Predicted binder design against trans-2,3-dihydro-3-hydroxyanthranilate isomerase

The target is trans-2,3-dihydro-3-hydroxyanthranilate isomerase.

Target sequence: MATLSYRIVNVFTRGGTLTGNPLCVFEDGRGLDETAMQALARQMNLSETTFILPSDRATARVRIFTPSYEMPFAGHPTLGTAHVVRELLSAGDAVTLEMKAGVIPVAAKGDRWTLQANRPSWREVSESRAELAQMLGLVSGDLVERPLWVNAGKEQLAVPVASADAVRRAAPQADAFRRLKSVDGQSMAYVFADNGDARDSVTARFFFPNGAAILEDPATGSACANLGGWFCAMQPGVDLVREVQQGDEIHRPSTLYLAVRGGEVTVGGDVIALARGTLAL

Starting binder, the first reference: MSEEFEELLEEMLEKVEEAENFEEFFEVRREYMEKARELALNSDDPDASDNLFDFLLEGMRAMIRFAERILREHGDDDDDDEDYAFYRFWV

Backbone model:
């Protein structure tokens, strides 16, 4: 019977231990085959579970699983796993993680971890403002500026709205929402309001389909990266930072730190260790 | 970023330009990350930790640009070593 050590961490936290997007990290995945890793991810039933493994070319190797399948890369699992790797291996604040997607660098300042997105691209939306508003349970007057399909690693719809109140009122209409298609056939939208306040804050919500329902993610690194791409489209050549507030409506208040510099997008978040334990297999 | 950290970054980037493979790149990176850490620890500048973090971000950017360059120049189209290429898919 093997004994496995694991951690629970929260990523993109907002000042509280029970904020952000949770992650389970198995400290040593050696001796586990893919079937066991997938079964453990199903057992833990968080958005993702990661397994740390040795690497001969990076600080560590990492495998990432949803309860249903393995991923080549994912945002908050990368940041959360880097946090655990730093402690386990005394690795310092410049960590690299070998994943199926490649070797991913991440950088820390204290417990704030940052990664770089792919250089963004964007395209126009074929749907009208009225169609987009109806799809989100909003009125046309709530939508501002230009919605865009944005790809800084995964194409998703960026939908600017006039206020944080409009973000809070968003209520995806399942049938209409599911007809929205990225180039990859995905129905994913980031509804956000740039608040124009002294903190440079953004209020945002991320919606995606799961079975017949439309669900909401507490803190979405890929969507925050795409918000960076949207800023590149709207303000070419402008460097900026934003504090992106997400997850309030599902009681997982989260903060993502967005930066755009020289057309390059970074996304950061604070990591808090929540728990650790052992499993007998 | 302070003048001392900018000079250190310039040195690193020059050496990165000379690197022909990931092994050489990682040796340069390791050397300069240690130098940057020592510079920050020995500094009286109240902004030393911010300067170190900015240096680490530039190192991250350099690594991504290096990976893109190596992929273009060497065109490793049929080798198991293709896993050196940075290739990220967000979910």
């Amino acid at each position: 019977m093997a004994t496995l050590s694991y951690r629970i961490v929260n990523v993109f936290t907002r000042g509280g231990t029970l904020t952000g997007n949770p992650l389970c990290v198995f400290e040593d995945g050696r001796g586990l085959d893919e079937t066991a890793m997938q079964a453990l991810a199903r057992q833990m039933n968080l958005s993702e579970t990661t397994f740390i493994l040795p690497s001969d070319r990076a600080t560590a190797r990492v495998r990432i699983f949803t309860p249903s399948y393995e991923m080549p890369f994912a945002g908050h699992p990368t940041l959360g796993t880097a946090h655990v790797v730093r402690e386990l291996l005394s690795a310092g604040d410049a960590v690299t993680l070998e994943m199926k997607a490649g070797v991913i660098p991440v950088a820390a300042k204290g417990d704030r971890w940052t990664l770089q997105a792919n250089r963004p691209s964007w395209r126009e939306v074929s749907e009208s403002r009225a169609e987009l508003a109806q799809m989100l349970g909003l009125v046309s007057g709530d939508l501002v500026e230009r919605p865009l399909w944005v790809n800084a690693g995964k194409e998703q719809l960026a939908v600017p709205v006039a206020s944080a109140d409009a973000v809070r009122r968003a209520a995806p209409q399942a049938d209409a929402f599911r007809r929205l298609k990225s180039v990859d056939g995905q129905s994913m939208a980031y509804v956000f309001a740039d608040n124009g306040d002294a903190r440079d804050s953004v209020t945002a919500r991320f919606f995606f389909p799961n079975g017949a329902a439309i669900l909401e993610d507490p803190a979405t690194g890929s969507a925050c990266a795409n918000l960076g791409g949207w800023f590149c489209a709207m303000q070419p050549g402008v460097d900026l930072v934003r504090e992106v507030q997400q997850g309030d409506e599902i009681h997982r208040p989260s903060t993502l730190y967005l930066a755009v510099r020289g057309g390059e997008v970074t996304v950061g978040g604070d990591v808090i260790a929540l728990a650790r334990g052992t499993l007998a297999l | 970023m302070s003048e001392e950290f900018e000079e250190l970054l310039e040195e690193m980037l020059e050496k990165v330009e000379e690197a022909e493979n990931f092994e050489e790149f990682f040796e340069v990176r390791r050397e300069y990350m240690e130098k940057a850490r020592e510079l920050a620890l020995n500094s009286d500048d109240p902004d030393a930790s911010d300067n170190l973090f900015d240096f680490l971000l530039e190192g991250m950017r350099a690594m991504i640009r290096f990976a893109e360059r190596i992929l273009r120049e060497h065109g490793d189209d049929d080798d198991d070593d293709e896993d050196y290429a940075f290739y990220r898919f967000w979910v």

Every structure and every verdict on binding below is computed from a modelled interface, and none has been measured.

What happens when the binder's C-terminal loop takes p.Phe89Tyr? The edit is predicted to be beneficial, and Tyr89 joins the reference. Both the old and new rings rest against the target's Pro72. Elsewhere, binder Asp80 gains a salt bridge with target Arg57, while binder Arg88 loses several contacts, including hydrogen bonds to Gln116 and Asn118. The added hydroxyl may suit a partly polar setting, but the contacts do not settle why the design gains.

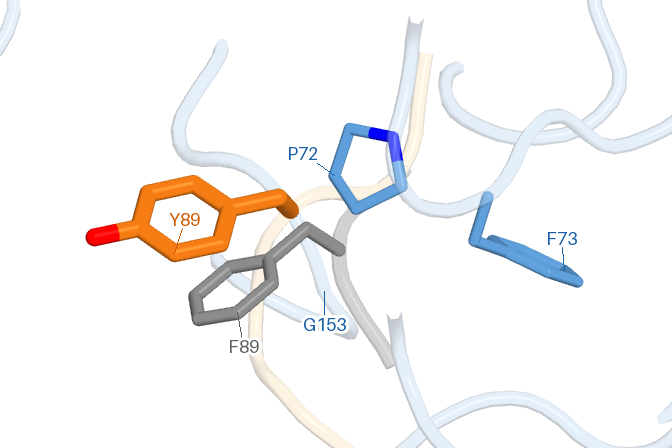
Close-up of p.Phe89Tyr with the old side chain in gray, the new one in orange and the target's Pro72, Phe73 and Gly153 in blue. In every panel, a dashed line is a polar contact in that particular model; the discussion ignores those that don't recur across predictions.

How do p.Glu58Asp and p.Ile64Leu, both on the binder's helix 3, fare together? The design ranks lower, so neither is kept. In the reference, Glu58 forms a salt bridge with target Arg261, and Ile64 lies against target Gln116. The variant's placement is too uncertain to say what replaces these contacts. Asp keeps the charge on a shorter side chain, which may weaken the pairing, but the two edits cannot be separated.

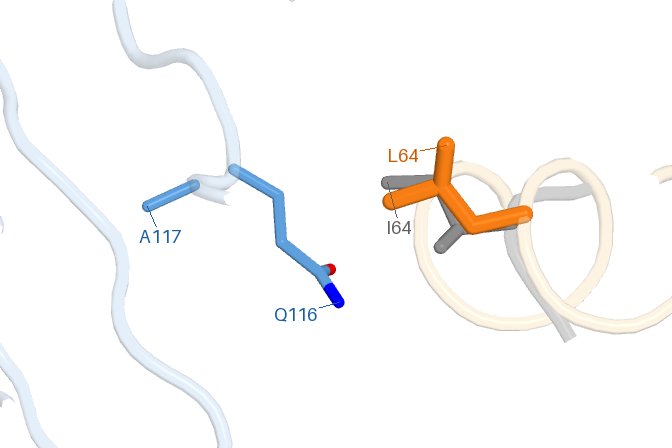
Close-up of p.Ile64Leu near target residues Gln116 and Ala117.

What if helix 3 takes p.Phe53His and p.Met60Glu while the loop takes p.Asp83Asn? Predicted binding is sharply reduced, and the reference stands. Before the change, Phe53 covers target Ala107, Ala108 and Lys109; Met60 sits against Pro105, Val106 and Leu115; and Asp83 pairs with Arg57. The model gives no dependable replacement contacts. A likely contributor is the charge that Glu60 brings to a largely apolar patch, though the other edits may share the blame.

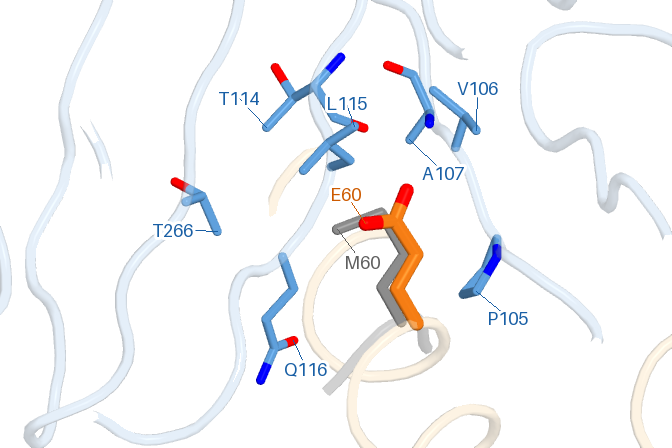
Close-up of p.Met60Glu near target residues Pro105, Val106, Ala107, Thr114, Leu115, Gln116 and Thr266.

What do p.Phe26Met on helix 2, p.Ile70Met on helix 3 and p.Val91Gln at the C-terminus do as a set? The design comes out far ahead in the prediction, and all three edits are carried forward. Phe26 only grazes target Arg57, whereas Met26 settles against Thr96. Position 70 has no steady target contact either way. Val91 leans on Met71, while Gln91 makes light contact with Met71, Phe73 and Asp217. Binder Phe22 now meets Arg57 and Val103, and Met33 meets Ala94, although salt bridges from Asp80 and Asp83 to Arg57 disappear. More apolar contact from helix 2 may outweigh those losses, but no single edit can claim the gain.

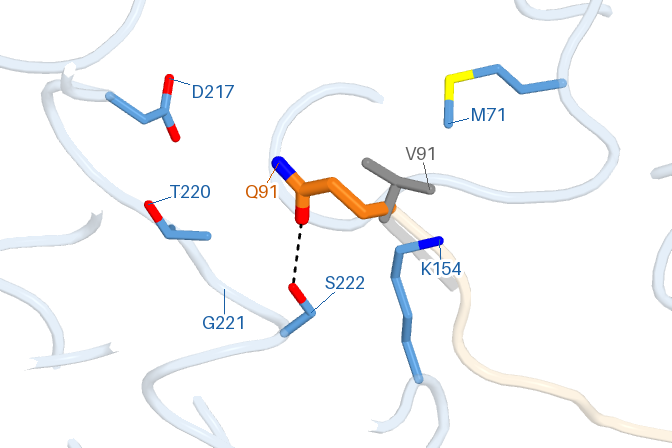
Close-up of p.Val91Gln near target residues Met71, Lys154, Asp217, Thr220, Gly221 and Ser222.

Starting from that reference, what follows from p.Met26Ile on helix 2, p.Ser49Thr on helix 3 and p.Phe86Met in the loop? The set is predicted to be strongly deleterious and is dropped. The binder settles in a different place on the target: Ile26 loses the Thr96 contact, Met86 loses light contact with Ala101 and Gly102, and Thr49 moves from the edge of Lys109 to Pro54, Ser55 and Asp56. Losing the aromatic ring at 86 may matter, but with the whole pose changed, the cause stays open.

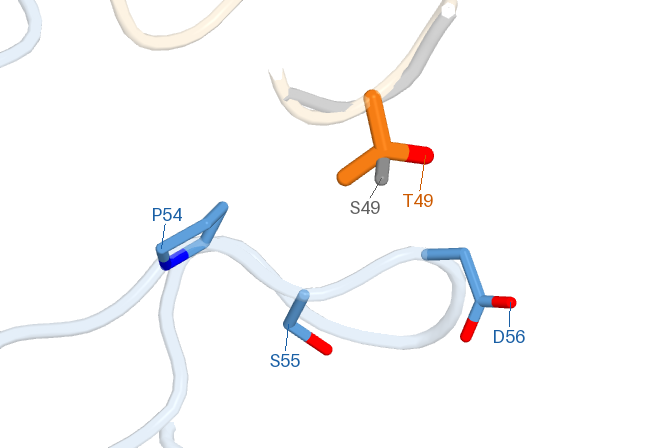
Close-up of p.Ser49Thr, with the old binder laid onto the new pose, near target residues Pro54, Ser55 and Asp56.

Can helix 3 take p.Met60Leu while the C-terminus takes p.Gln91Ser? The pair ranks much lower, and the reference keeps Met60 and Gln91. Met60 touches target Pro105, Thr114, Leu115 and Gln116; Leu60 keeps Pro105 and Gln116 and adds Val106, but loses Thr114 and Leu115. Ser91 still reaches Met71. Leu is apolar too, so the difference may lie in its shape, though Ser91 could also contribute.

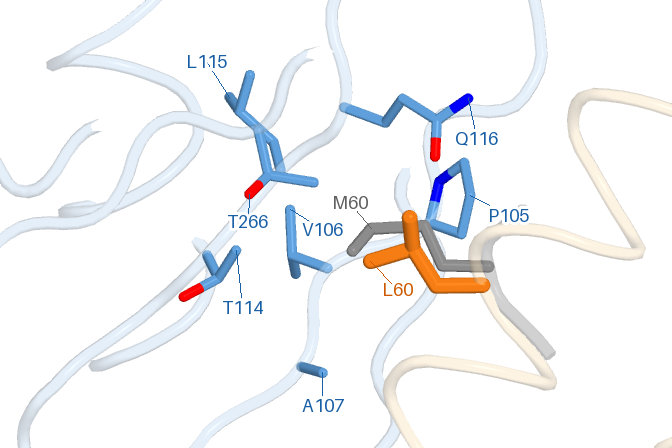
Close-up of p.Met60Leu near target residues Pro105, Val106, Ala107, Thr114, Leu115, Gln116 and Thr266.

What becomes of the interface with p.Asp50Glu and p.Leu57Ala on helix 3 and p.Tyr89Lys in the loop? The design falls far behind in the prediction, and none of the three is kept. In the reference, Asp50 pairs with target Lys109, Leu57 rests on Thr114, and Tyr89 lies against Phe73, Gly75, Gly153, Gly221 and Ser222, with side-chain hydrogen bonds to the backbone of the last two. In the variant the binder is placed differently: Glu50 pairs with target Arg30, Ala57 only grazes that arginine, and Lys89 has no steady contact. Lys lacks the aromatic ring of Tyr, a plausible part of a shared loss.

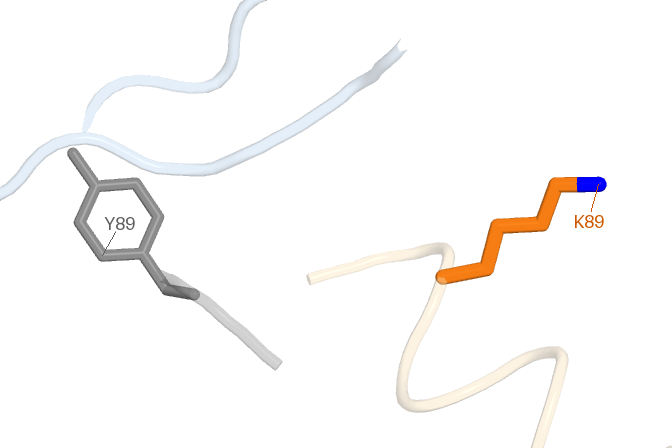
Close-up of p.Tyr89Lys, with the old binder laid onto the new pose; no target residue is close enough to be drawn.

How does helix 3 respond to p.Met60Thr with p.Arg61Leu? Expected affinity drops sharply, and both edits are left out. Met60 had its usual contacts with Pro105, Thr114, Leu115 and Gln116. Arg61 formed a salt bridge with target Glu264, despite lying close to the like-charged Arg261. The new contacts cannot be read reliably, but Leu61 cannot form that salt bridge, and Thr60 is smaller than Met, so either change could hurt.

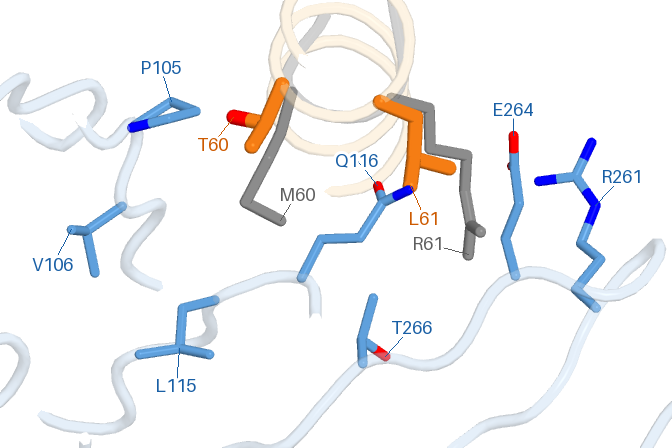
Close-up of p.Met60Thr and p.Arg61Leu, with the variant laid onto the earlier design's pose, near target residues Pro105, Val106, Leu115, Gln116, Arg261, Glu264 and Thr266.

What do p.Arg29Tyr on helix 2 and p.Ala85Arg in the loop change? The design ranks higher, and both edits enter the reference. Tyr29 makes the same light contacts as Arg29, with target Ala94, Thr96 and Pro105. Arg85 lightly meets Ala101 and Gly102, where Ala85 had no steady contact. Binder Leu56 and Met60 gain Ala107, while Met63 loses Thr96 and Val103. These mixed shifts do not clearly explain the improvement.

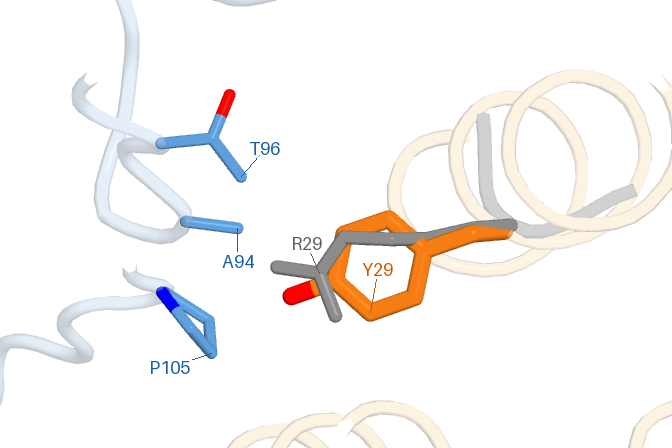
Close-up of p.Arg29Tyr near target residues Ala94, Thr96 and Pro105.

What if p.Arg30Tyr on helix 2 joins p.Asp50Asn and p.Glu68Asp on helix 3? The combination is predicted to be strongly deleterious, so the reference is unchanged. Tyr30 gains a hydrogen bond to target Thr96, where Arg30 only brushed Arg57. Asn50 keeps a hydrogen bond to Lys109 but not the salt bridge, and Asp68 loses a light contact with Arg119. Losing the negative charge opposite Lys109 may cost more than the new hydrogen bond returns, though the edits are not isolated.

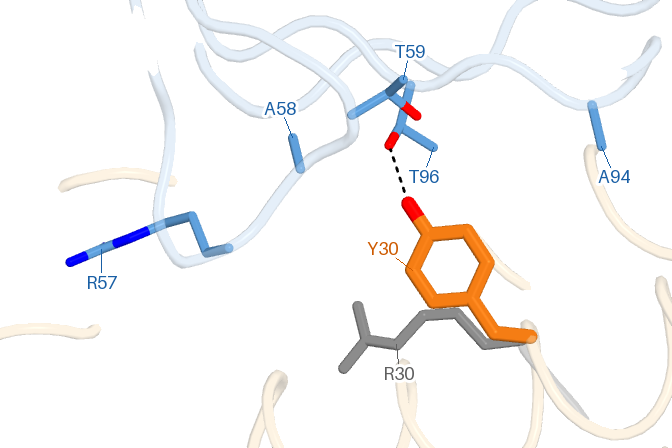
Close-up of p.Arg30Tyr near target residues Arg57, Ala58, Thr59, Ala94 and Thr96.

Does it matter if helix 3 takes p.Leu57Ile and the loop takes p.Arg85Asn? Predicted binding is essentially unchanged, and the reference keeps Leu57 and Arg85. Ile57 still rests on target Thr114, and Asn85 still lightly meets Ala101 and Gly102. Leu and Ile are similar in size and both apolar, which fits the even result.

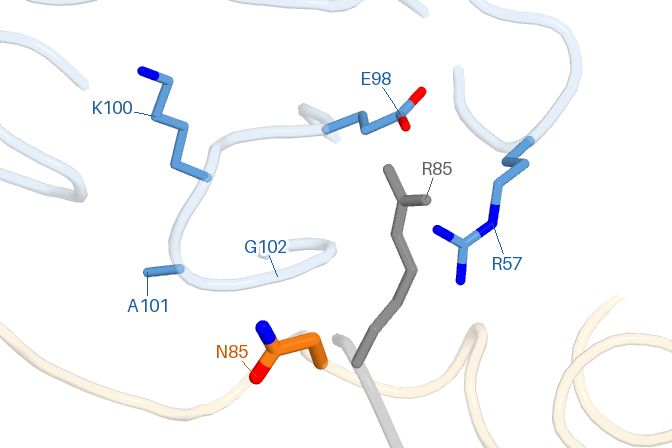
Close-up of p.Arg85Asn near target residues Arg57, Glu98, Lys100, Ala101 and Gly102.

How do p.Met63Arg and p.Ile64Thr on helix 3 fare alongside p.Trp90Gln in the loop? The design ranks far lower, and all three are discarded. Met63 rests on target Pro105 and Ile64 on Gln116, while Trp90 spans Phe73, Gly75, Leu115, Ala117, Gly153, Gly221, Ser222 and Ala225. No trustworthy new contacts emerge. Gln has neither the bulk nor the aromatic ring of Trp, which probably contributes, though the other edits are not ruled out.

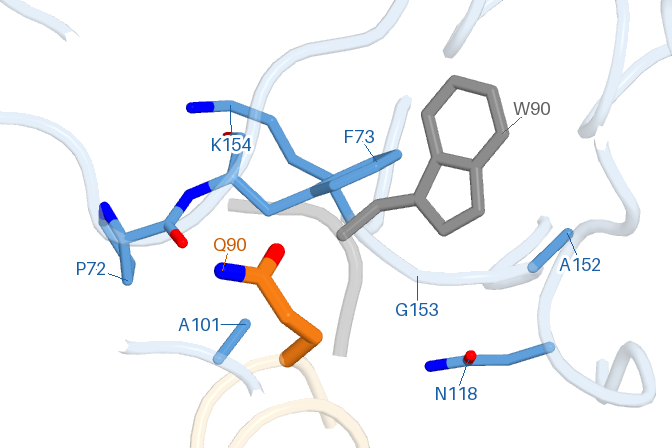
Close-up of p.Trp90Gln, with the variant laid onto the earlier design's pose, near target residues Pro72, Phe73, Ala101, Asn118, Ala152, Gly153 and Lys154.

What does p.Ile64Arg do on its own? It is predicted to be neutral, and Ile64 stays. Arg64 keeps the contact with target Gln116 and adds packing and a hydrogen bond with Asn118. The polar surroundings appear to accept either side chain, with no net gain from the extra contact.

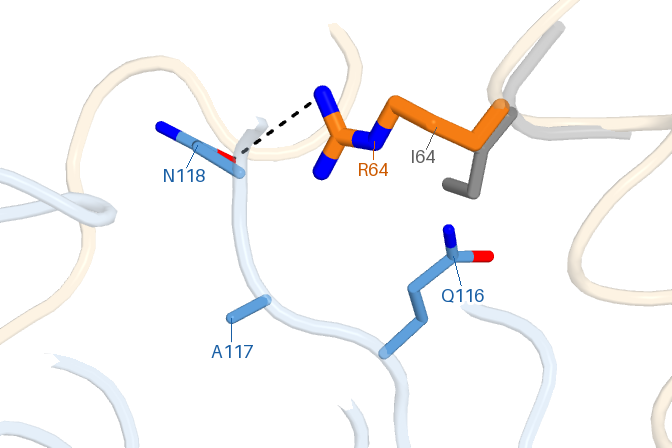
Close-up of p.Ile64Arg near target residues Gln116, Ala117 and Asn118.

And p.Leu56Met, also alone on helix 3? The design comes out behind in the prediction, so Leu56 remains. Met56 keeps target Asp93 and Ala107 and even adds Ala94, while binder Arg61 no longer lies against Arg261. The local contacts do not account for the drop.

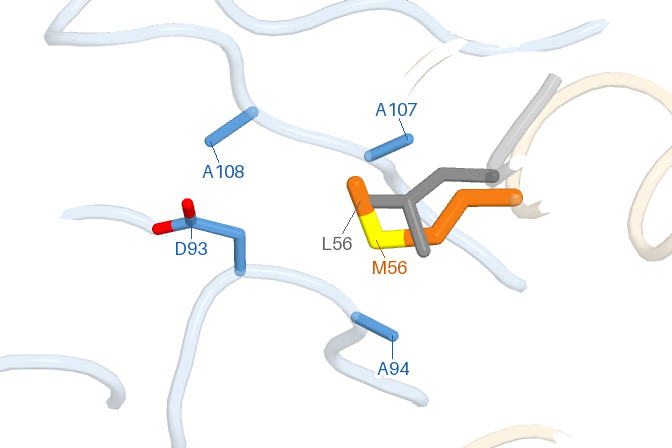
Close-up of p.Leu56Met near target residues Asp93, Ala94, Ala107 and Ala108.

The overall best is therefore the reference carrying p.Phe26Met, p.Arg29Tyr, p.Ile70Met, p.Ala85Arg, p.Phe89Tyr and p.Val91Gln, predicted to be far better than the start.

Final binder: MSEEFEELLEEMLEKVEEAENFEEFMEVYREYMEKARELALNSDDPDASDNLFDFLLEGMRAMIRFAERMLREHGDDDDDDEDYRFYRYWQ

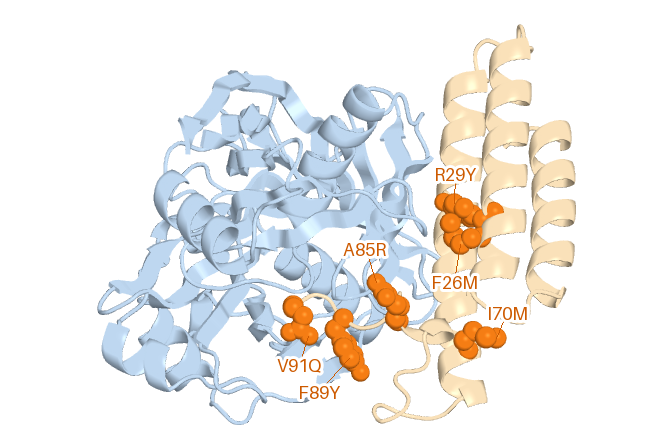
The whole final complex, with the target in pale blue, the binder in pale orange and the side chains that differ from the start as orange spheres.

For this target, the predictions favor a binder whose helix 3 offers an apolar face flanked by charges. Position 60 appears to want Met against Pro105, Leu115 and their neighbors: Glu, Leu and Thr all appear in much weaker designs, though always with other edits. Leu56 is better supported, since Met alone ranks lower there. Position 57 seems to accept Leu or Ile, and position 64 takes Ile or Arg equally well. Among the charges, Asp50 faces Lys109, and Arg61 and Arg65 face Glu264; designs that alter position 50 or 61 fall well behind, again in combinations. In the loop, a large aromatic at 90 is the safest choice for the broad surface from Phe73 to Ala225, and Tyr at 89 is favored over Phe. What to avoid is a charge at position 60, the loss of charge at 50 or 61, and the loss of the aromatic ring at 89 or 90, while remembering that most of these warnings come from edits made together.